# Side-chain swaps in a minibinder against RpoS

The target was the bacterial RNA polymerase sigma factor RpoS.

Target sequence: MKQSIVKWLFELNAKQREVLARRFGLLGYEAATLEDVGREIGLTRERVRQIQVEGLRRLREILQTQGLNIEALFREEVSICQKGQSQARLAFFLLVHGTC

Starting binder sequence: SDEEFERRLRRMARFVRNVRRALREDGLDDLADDAEMFEYAAAIVRFLFRHAGLSEEERERMVQGMVIWLVELIEDALERRRRRRQ

Computed backbone of the complex, before any changes:
Amino acid sequence: MKQSIVKWLFELNAKQREVLARRFGLLGYEAATLEDVGREIGLTRERVRQIQVEGLRRLREILQTQGLNIEALFREEVSICQKGQSQARLAFFLLVHGTC
Amino acid sequence: SDEEFERRLRRMARFVRNVRRALREDGLDDLADDAEMFEYAAAIVRFLFRHAGLSEEERERMVQGMVIWLVELIEDALERRRRRRQ
């Protein structure tokens, strides 16, 4: 059965829908930073970030209610990806934790 | 192509998973929660790609949005680390 992210965006409240559409370049928008979205819709960067998180949590709930197995796909990524991550992981570790 | 789209999302999610783990270890749970939401977003986008399809333009815009968010997550983590040194 075909489902579109556009269809599920319309199950979100209007603020969540607009924020996610602007962040991911949907519904005719270009993908934009948290700061730029906040400038366009009159909210702080932090408030836009919160709305984005709330919208994604709601989407996850909607998908789970429809029996779609997002959790398995999430867990599949963790299991499959361990072999190919060593250099990216090391580089990020050094950036986040500073010098050794 | 279709394989490249999924591969790019998986690579980003894998990278962010390591960010999340490091943030949790440092006690930065609010930032770690944001990173986890990125991982779920990547899974949601891959799910939609597999079940609904995405046009080439939609794929490019979604990857761009995920990259923008990835950079923001990294910048936020580095800024929080800088503040802890002060």

All structures and outcomes described here come from computational prediction rather than measurement, and real binding may differ.

## 1. E39D/Q64Y/E72D

With E39D/Q64Y/E72D in place, the binder was predicted to bind far worse, and the starting design remained the template. In that design, E39 on helix 2 rested against target F74, and Q64 on helix 3 against target A31. Binder E72, also on helix 3, formed a salt bridge with target R23, lay against T33 and L34, and hydrogen-bonded to the L34 backbone.

The variant could not be placed reliably on the target. Aspartate keeps the charge of glutamate but is a carbon shorter, so D72 may have fallen short of its partners, although the other swaps could also have been responsible.

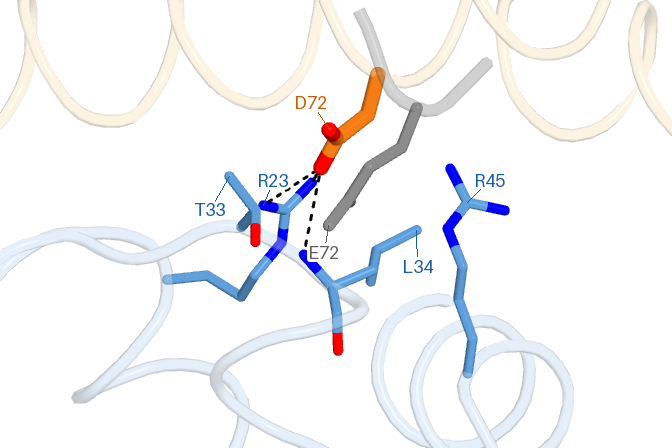
E72D near target R23, T33, L34 and R45, with the old side chain in gray, the new one in orange and target residues in blue. Here and below, any dashes link polar atoms that lie close in one sampled model; a bond that most other predictions lack is treated as absent in the text.

## 2. R14Y/M37W/G65E

R14Y/M37W/G65E was a large predicted loss for binding and was discarded. In the template, R14 on helix 1 touched target C81 and Q85, while M37 on helix 2 lay across target V53, L56 and R57. Binder G65 on helix 3 just grazed target R23, F24 and A31.

Again, no dependable arrangement of the complex emerged. Crowding was a plausible cause, since a rigid indole replaced a flexible methionine and a charged side chain appeared where glycine had allowed a close approach. Neither effect could be separated from that of R14Y.

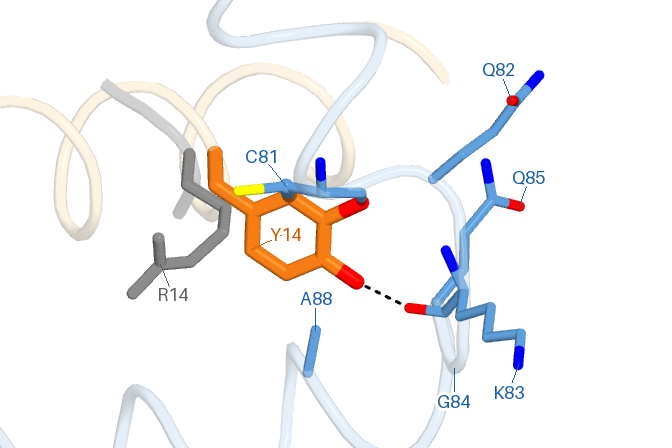
R14Y beside target C81, Q85 and their neighbors.

## 3. W69K/R81V/R85T

The computed result for W69K/R81V/R85T was much weaker binding, so the template stood. All three swaps were on helix 3. Binder W69 had covered target F24, Q52 and L56, whereas lysine lay against R23 and F24, bringing its positive charge close to that of R23. Valine at binder position 81 gave up the arginine's hydrogen bonds to the backbone of target V96 and H97, and T85 lost a faint contact with target T99.

The binder shifted on the target, and its F15 left target F92. Lost aromatic surface, charge repulsion and the missing hydrogen bonds may all have contributed.

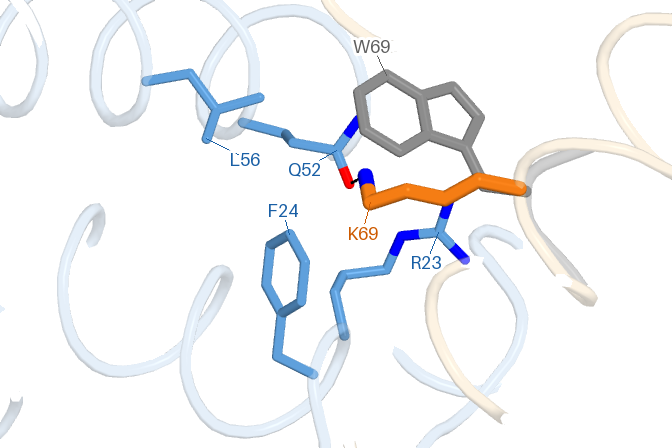
W69K among target R23, F24, Q52 and L56.

## 4. E39I/I68K/D76Q

With E39I/I68K/D76Q in place, the modelled binder bound less well, and the swaps were dropped. Isoleucine at binder position 39 still met target F74. On helix 3, I68 had rested on the target loop of A31, A32 and T33, but lysine kept only the alanines. Binder D76 had formed a salt bridge with target R45, which the neutral glutamine only brushed.

The binder moved, and helix 1 lost contacts with target C81, R89 and F92. The missing ion pair and the poorer fit to the loop were both reasonable explanations.

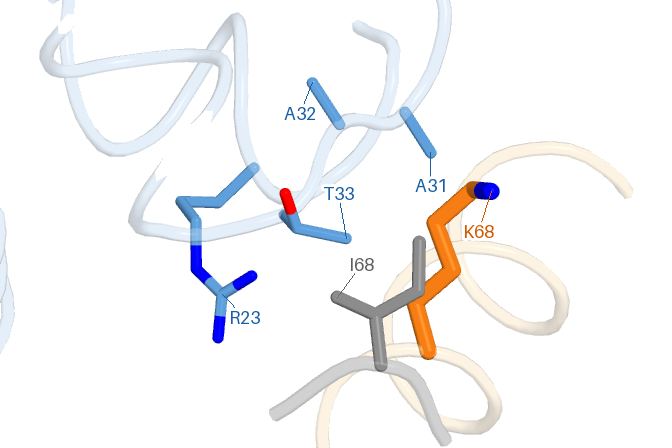
I68K near target R23 and the A31, A32 and T33 loop.

## 5. V67E

V67E was a predicted gain for binding, and this variant became the template. Neither valine nor glutamate at this helix 3 position made a lasting contact with the target. Elsewhere, binder I44 gained a contact with target R60, while binder R10 and N18 lost theirs with target E77 and R89.

These changes did not explain the gain. Glutamate generally suits a helix better than the β-branched valine, so an indirect effect through the binder's own structure was possible.

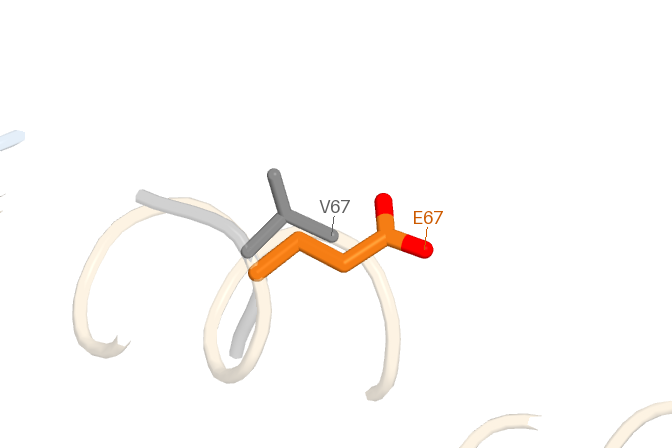
V67E, with no target residue close enough to be drawn.

## 6. W69Y

The calculation for W69Y gave essentially unaltered binding, and the template kept its tryptophan. The smaller tyrosine held on to target F24 but no longer reached Q52 or L56, and binder D34 lost its contact with target R49. Set beside the earlier lysine variant, this suggested that an uncharged aromatic ring against F24 was sufficient, although that variant had carried other swaps.

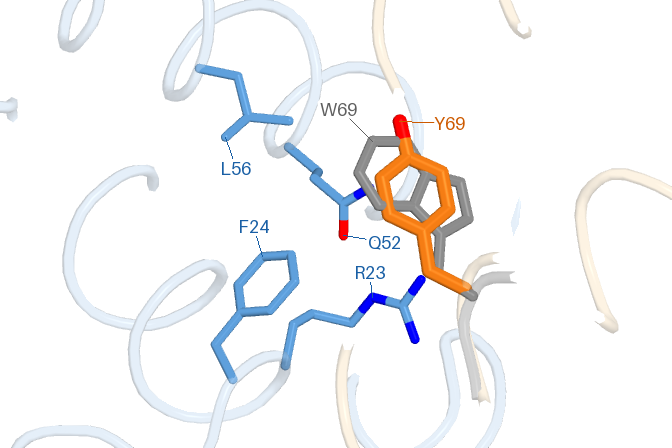
W69Y with target R23, F24, Q52 and L56.

## 7. G53A

With G53A in place, the binder was expected to bind about as well as before, and the template was unchanged. This residue lies in the loop between binder helices 2 and 3. Glycine had no persistent target contact, whereas alanine formed a backbone-to-backbone hydrogen bond with target Q3. The methyl group may have restricted the loop to a suitable shape, but the bond brought no evident benefit by itself.

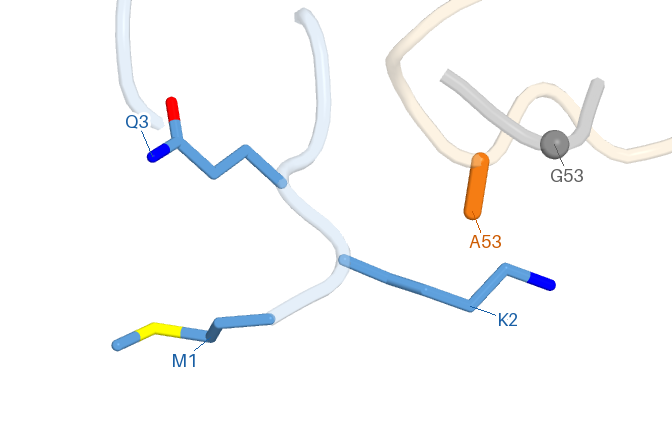
G53A beside target M1, K2 and Q3.

## 8. D26Y

D26Y made no appreciable difference to predicted binding and was not retained. Neither the aspartate nor the tyrosine at this helix 1 position engaged the target consistently. Exchanging a charge for an aromatic ring presumably mattered little because the ring found no surface to cover.

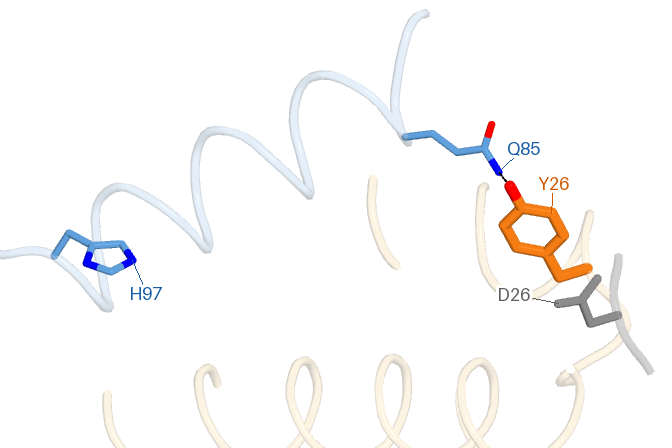
D26Y with target Q85 and H97.

## 9. A13N/E39L/H51W

Computed binding for A13N/E39L/H51W was about the same, leaving the template as it was. Binder position 13 on helix 1 stayed clear of the target, and leucine at position 39 met target F74 as glutamate had. At the end of helix 2, H51 had made no stable contact, and tryptophan only skimmed target K2 and Q3. Binder D34 and I44 lost touch with target R49 and R60, respectively. The added hydrophobic surface apparently found little to bury itself against.

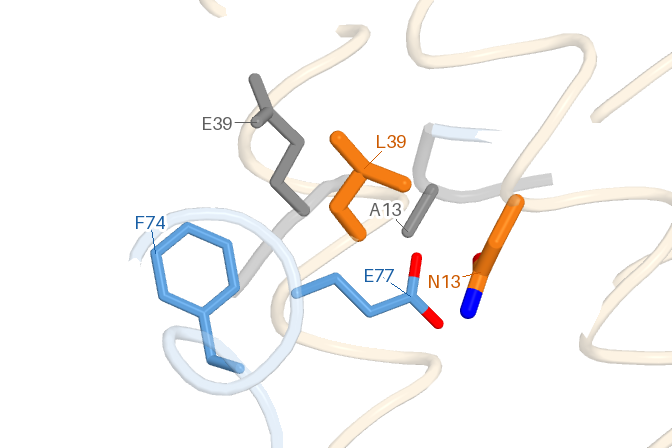
E39L and A13N, with target F74 and E77.

## 10. M66L

With M66L in place, predicted binding was much the same, and methionine was kept. Both side chains lay against target F24 from helix 3, as might be expected of hydrophobic residues of similar size. Binder I44, F47 and R81 lost contacts with target R60, L63 and V96, respectively, at no apparent cost.

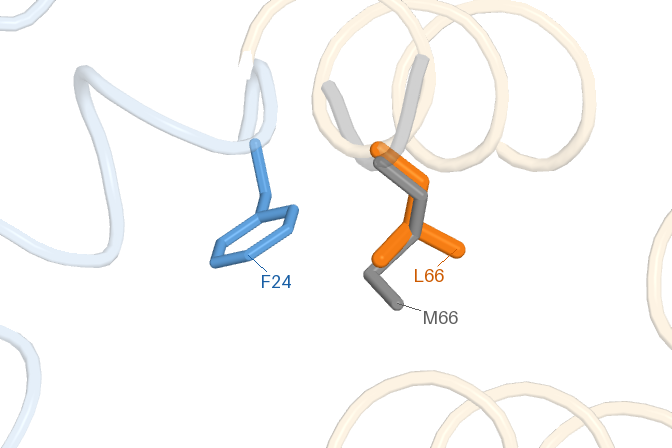
M66L against target F24.

## 11. Y40V

Y40V was neutral for modelled binding and was not adopted. From helix 2, the tyrosine had touched target R60, E71 and F74 and hydrogen-bonded to E71, while valine reached only R60. Elsewhere, binder R14 gained a salt bridge with target E77, binder R61 a hydrogen bond to the target Y29 backbone, and binder M62 a contact with target I5. Either these compensated, or the tyrosine had contributed less than its contacts implied.

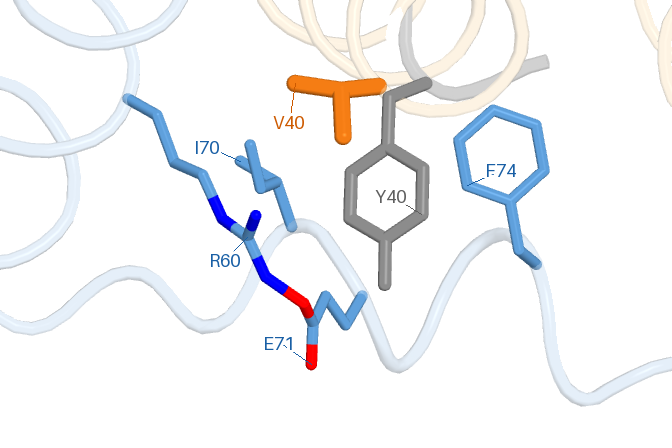
Y40V near target R60, I70, E71 and F74.

## 12. R50F

The prediction for R50F was little change in binding, so the template was retained. The arginine on helix 2 had only grazed target L73, and phenylalanine settled on no target residue. Binder R10 regained target E77, while binder R81 lost target V96. Position 50 seemed too peripheral for an aromatic ring to help.

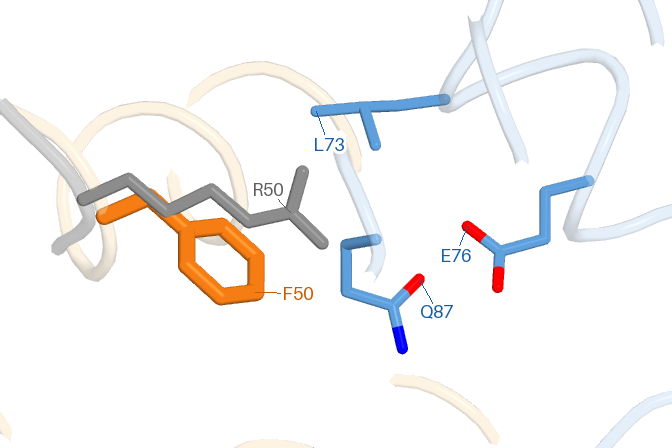
R50F with target L73, E76 and Q87.

## 13. M37E/Y40N/G53A

With M37E/Y40N/G53A in place, the binder was predicted to bind better, and this variant, still carrying V67E, became the template. Binder M37 had lain across target V53, L56 and R57. Glutamate kept V53 and formed a salt bridge with R57, a good match for a site with a hydrophobic patch beside a positive charge. Binder N40 retained only target F74 among the tyrosine's partners. Binder A53 touched target K2 and again hydrogen-bonded to the Q3 backbone.

Nearby, binder I44, L48 and L54 gained contacts with target L56, L63 and I5, respectively, although binder F47 left target W8 and binder R81 left target V96. G53A alone had been neutral, which pointed to the helix 2 swaps or to the combination. The new salt bridge was an attractive explanation, but it was never isolated.

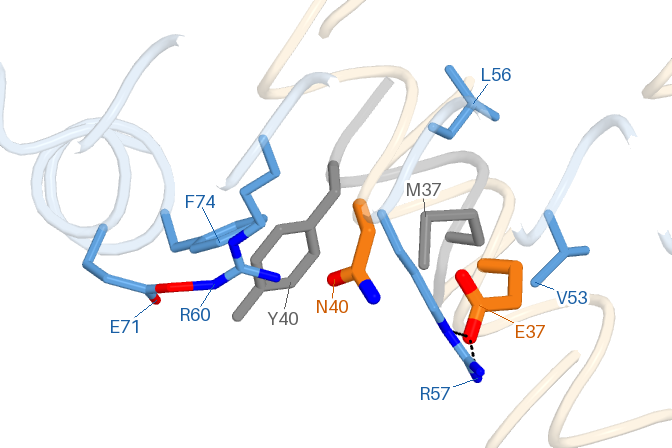
M37E and Y40N with target V53, L56, R57, R60, E71 and F74.

## 14. D26E/L48F/R85N

D26E/L48F/R85N amounted to neither a gain nor a loss in predicted binding and was not carried forward. Binder positions 26 and 85 had no regular target partner before or after. On helix 2, L48 sat against target I5, W8 and L63, and phenylalanine extended this contact to L59. Binder F47 also returned to target W8, but binder F15 and V19 left target F92. The hydrophobic site evidently accepted a larger residue, with any benefit perhaps offset along helix 1.

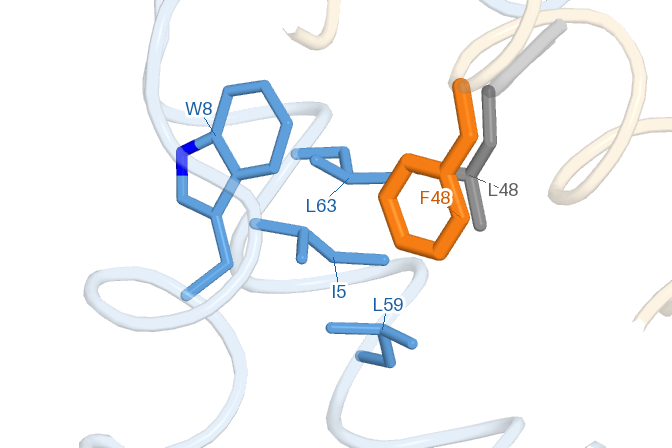
L48F among target I5, W8, L59 and L63.

## 15. F15N/E72W/I74V

Computed binding for F15N/E72W/I74V was far weaker, and the variant was rejected. Binder F15 had rested on target R89 and F92, whereas asparagine only brushed A91. Shortening binder I74 to valine on helix 3 removed another contact with target F92. Tryptophan at binder position 72 lay against target T33 and R45, without the glutamate's salt bridge to R23 or its hydrogen bond to the L34 backbone. Binder I68 and W69 also lost target A32 and F24, respectively.

A polar anchor and a hydrophobic patch were thus disturbed together, and either could have accounted for the loss.

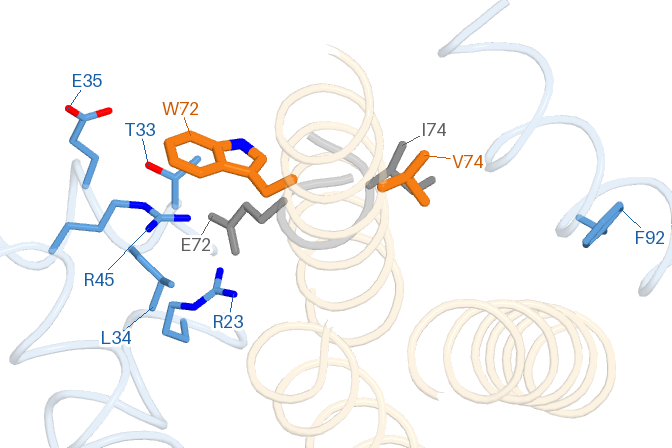
E72W and I74V with target R23, T33, L34, R45 and F92.

## 16. E37L/F47R/I68M

With E37L/F47R/I68M in place, the binder was expected to bind much worse, and the template stood. Leucine at binder position 37 touched target V53 and L56 but could not form the salt bridge with R57. On helix 2, F47 had nestled among target L63, L68, I70 and L73. Arginine lost L63 and, despite a hydrogen bond to the target N69 backbone, brought a charge into nonpolar surroundings. Binder M68, like the earlier lysine, kept target A31 and A32 but missed T33.

The charge at position 47 was a likely liability, although its effect could not be separated from those of the other swaps.

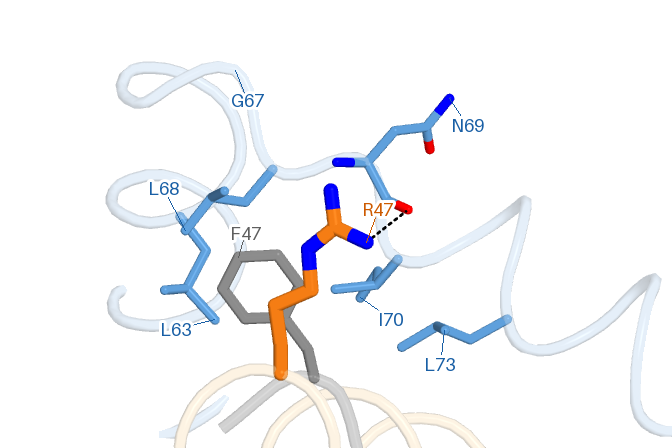
F47R among target L63, L68, N69, I70 and L73.

## 17. N40P/A53D/L78R

N40P/A53D/L78R left predicted binding about where it was and was not adopted. Proline at binder position 40 still met target F74. Binder D53 lost the alanine's contact with target K2 but kept the hydrogen bond to Q3, which needs only backbone atoms. On helix 3, L78 had touched target F92 and L95, while arginine reached L95 and G98, its long aliphatic stem perhaps standing in for leucine. Binder D2 gained a salt bridge with target K2, and binder W69 lost target Q52.

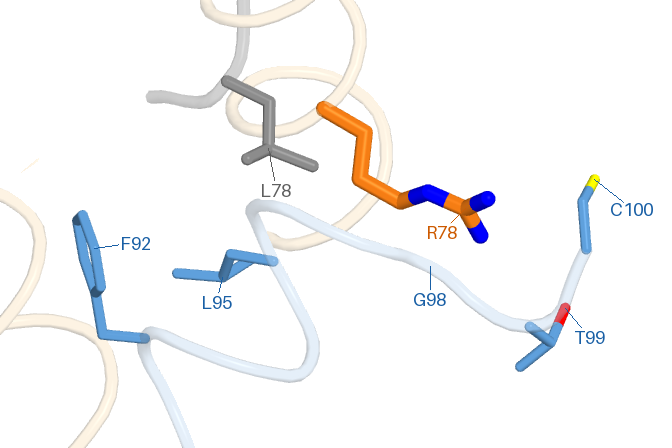
L78R near target F92, L95 and G98.

## The final design and what the target favors

The best design was variant 13, which carried M37E/Y40N/G53A/V67E. It was predicted to bind better than the starting design, and its interface was modelled with confidence.

Final binder sequence: SDEEFERRLRRMARFVRNVRRALREDGLDDLADDAEEFENAAAIVRFLFRHAALSEEERERMVQGMEIWLVELIEDALERRRRRRQ

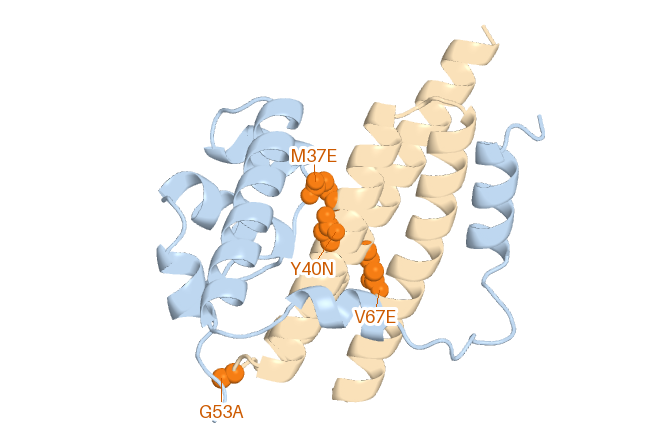
The final complex, with the target in pale blue, the binder in pale orange and the side chains that differ from the start as orange spheres.

The predictions favored a binder with hydrophobic side chains over the target's nonpolar surfaces. On helix 2, I44, F47 and L48 covered the region formed by target I5, W8, L56, L59, L63, L68, I70 and L73, and position 48 also accepted phenylalanine. On helix 3, target F24 was met by methionine or leucine at position 66 and tryptophan or tyrosine at 69, while I68 fitted the target loop from A31 to T33. Binder F15, V19, I74 and L78 gathered around target F92.

The predictions also favored acidic residues opposite the target's arginines: binder D34 with R49, E37 with R57, E72 with R23 and D76 with R45. Glutamate at binder position 67 helped without a lasting target contact. Position 40 tolerated smaller side chains, and new aromatic rings at peripheral positions 26, 50 and 51 brought no benefit.

The changes to avoid were positive charges at binder positions 47, 68 and 69, shortening or replacing E72, neutralizing E37 or D76, crowding positions 37 and 65, and stripping the hydrophobic cover from target F92. Each appeared only alongside other swaps, so these cautions remain inferences from the predicted losses.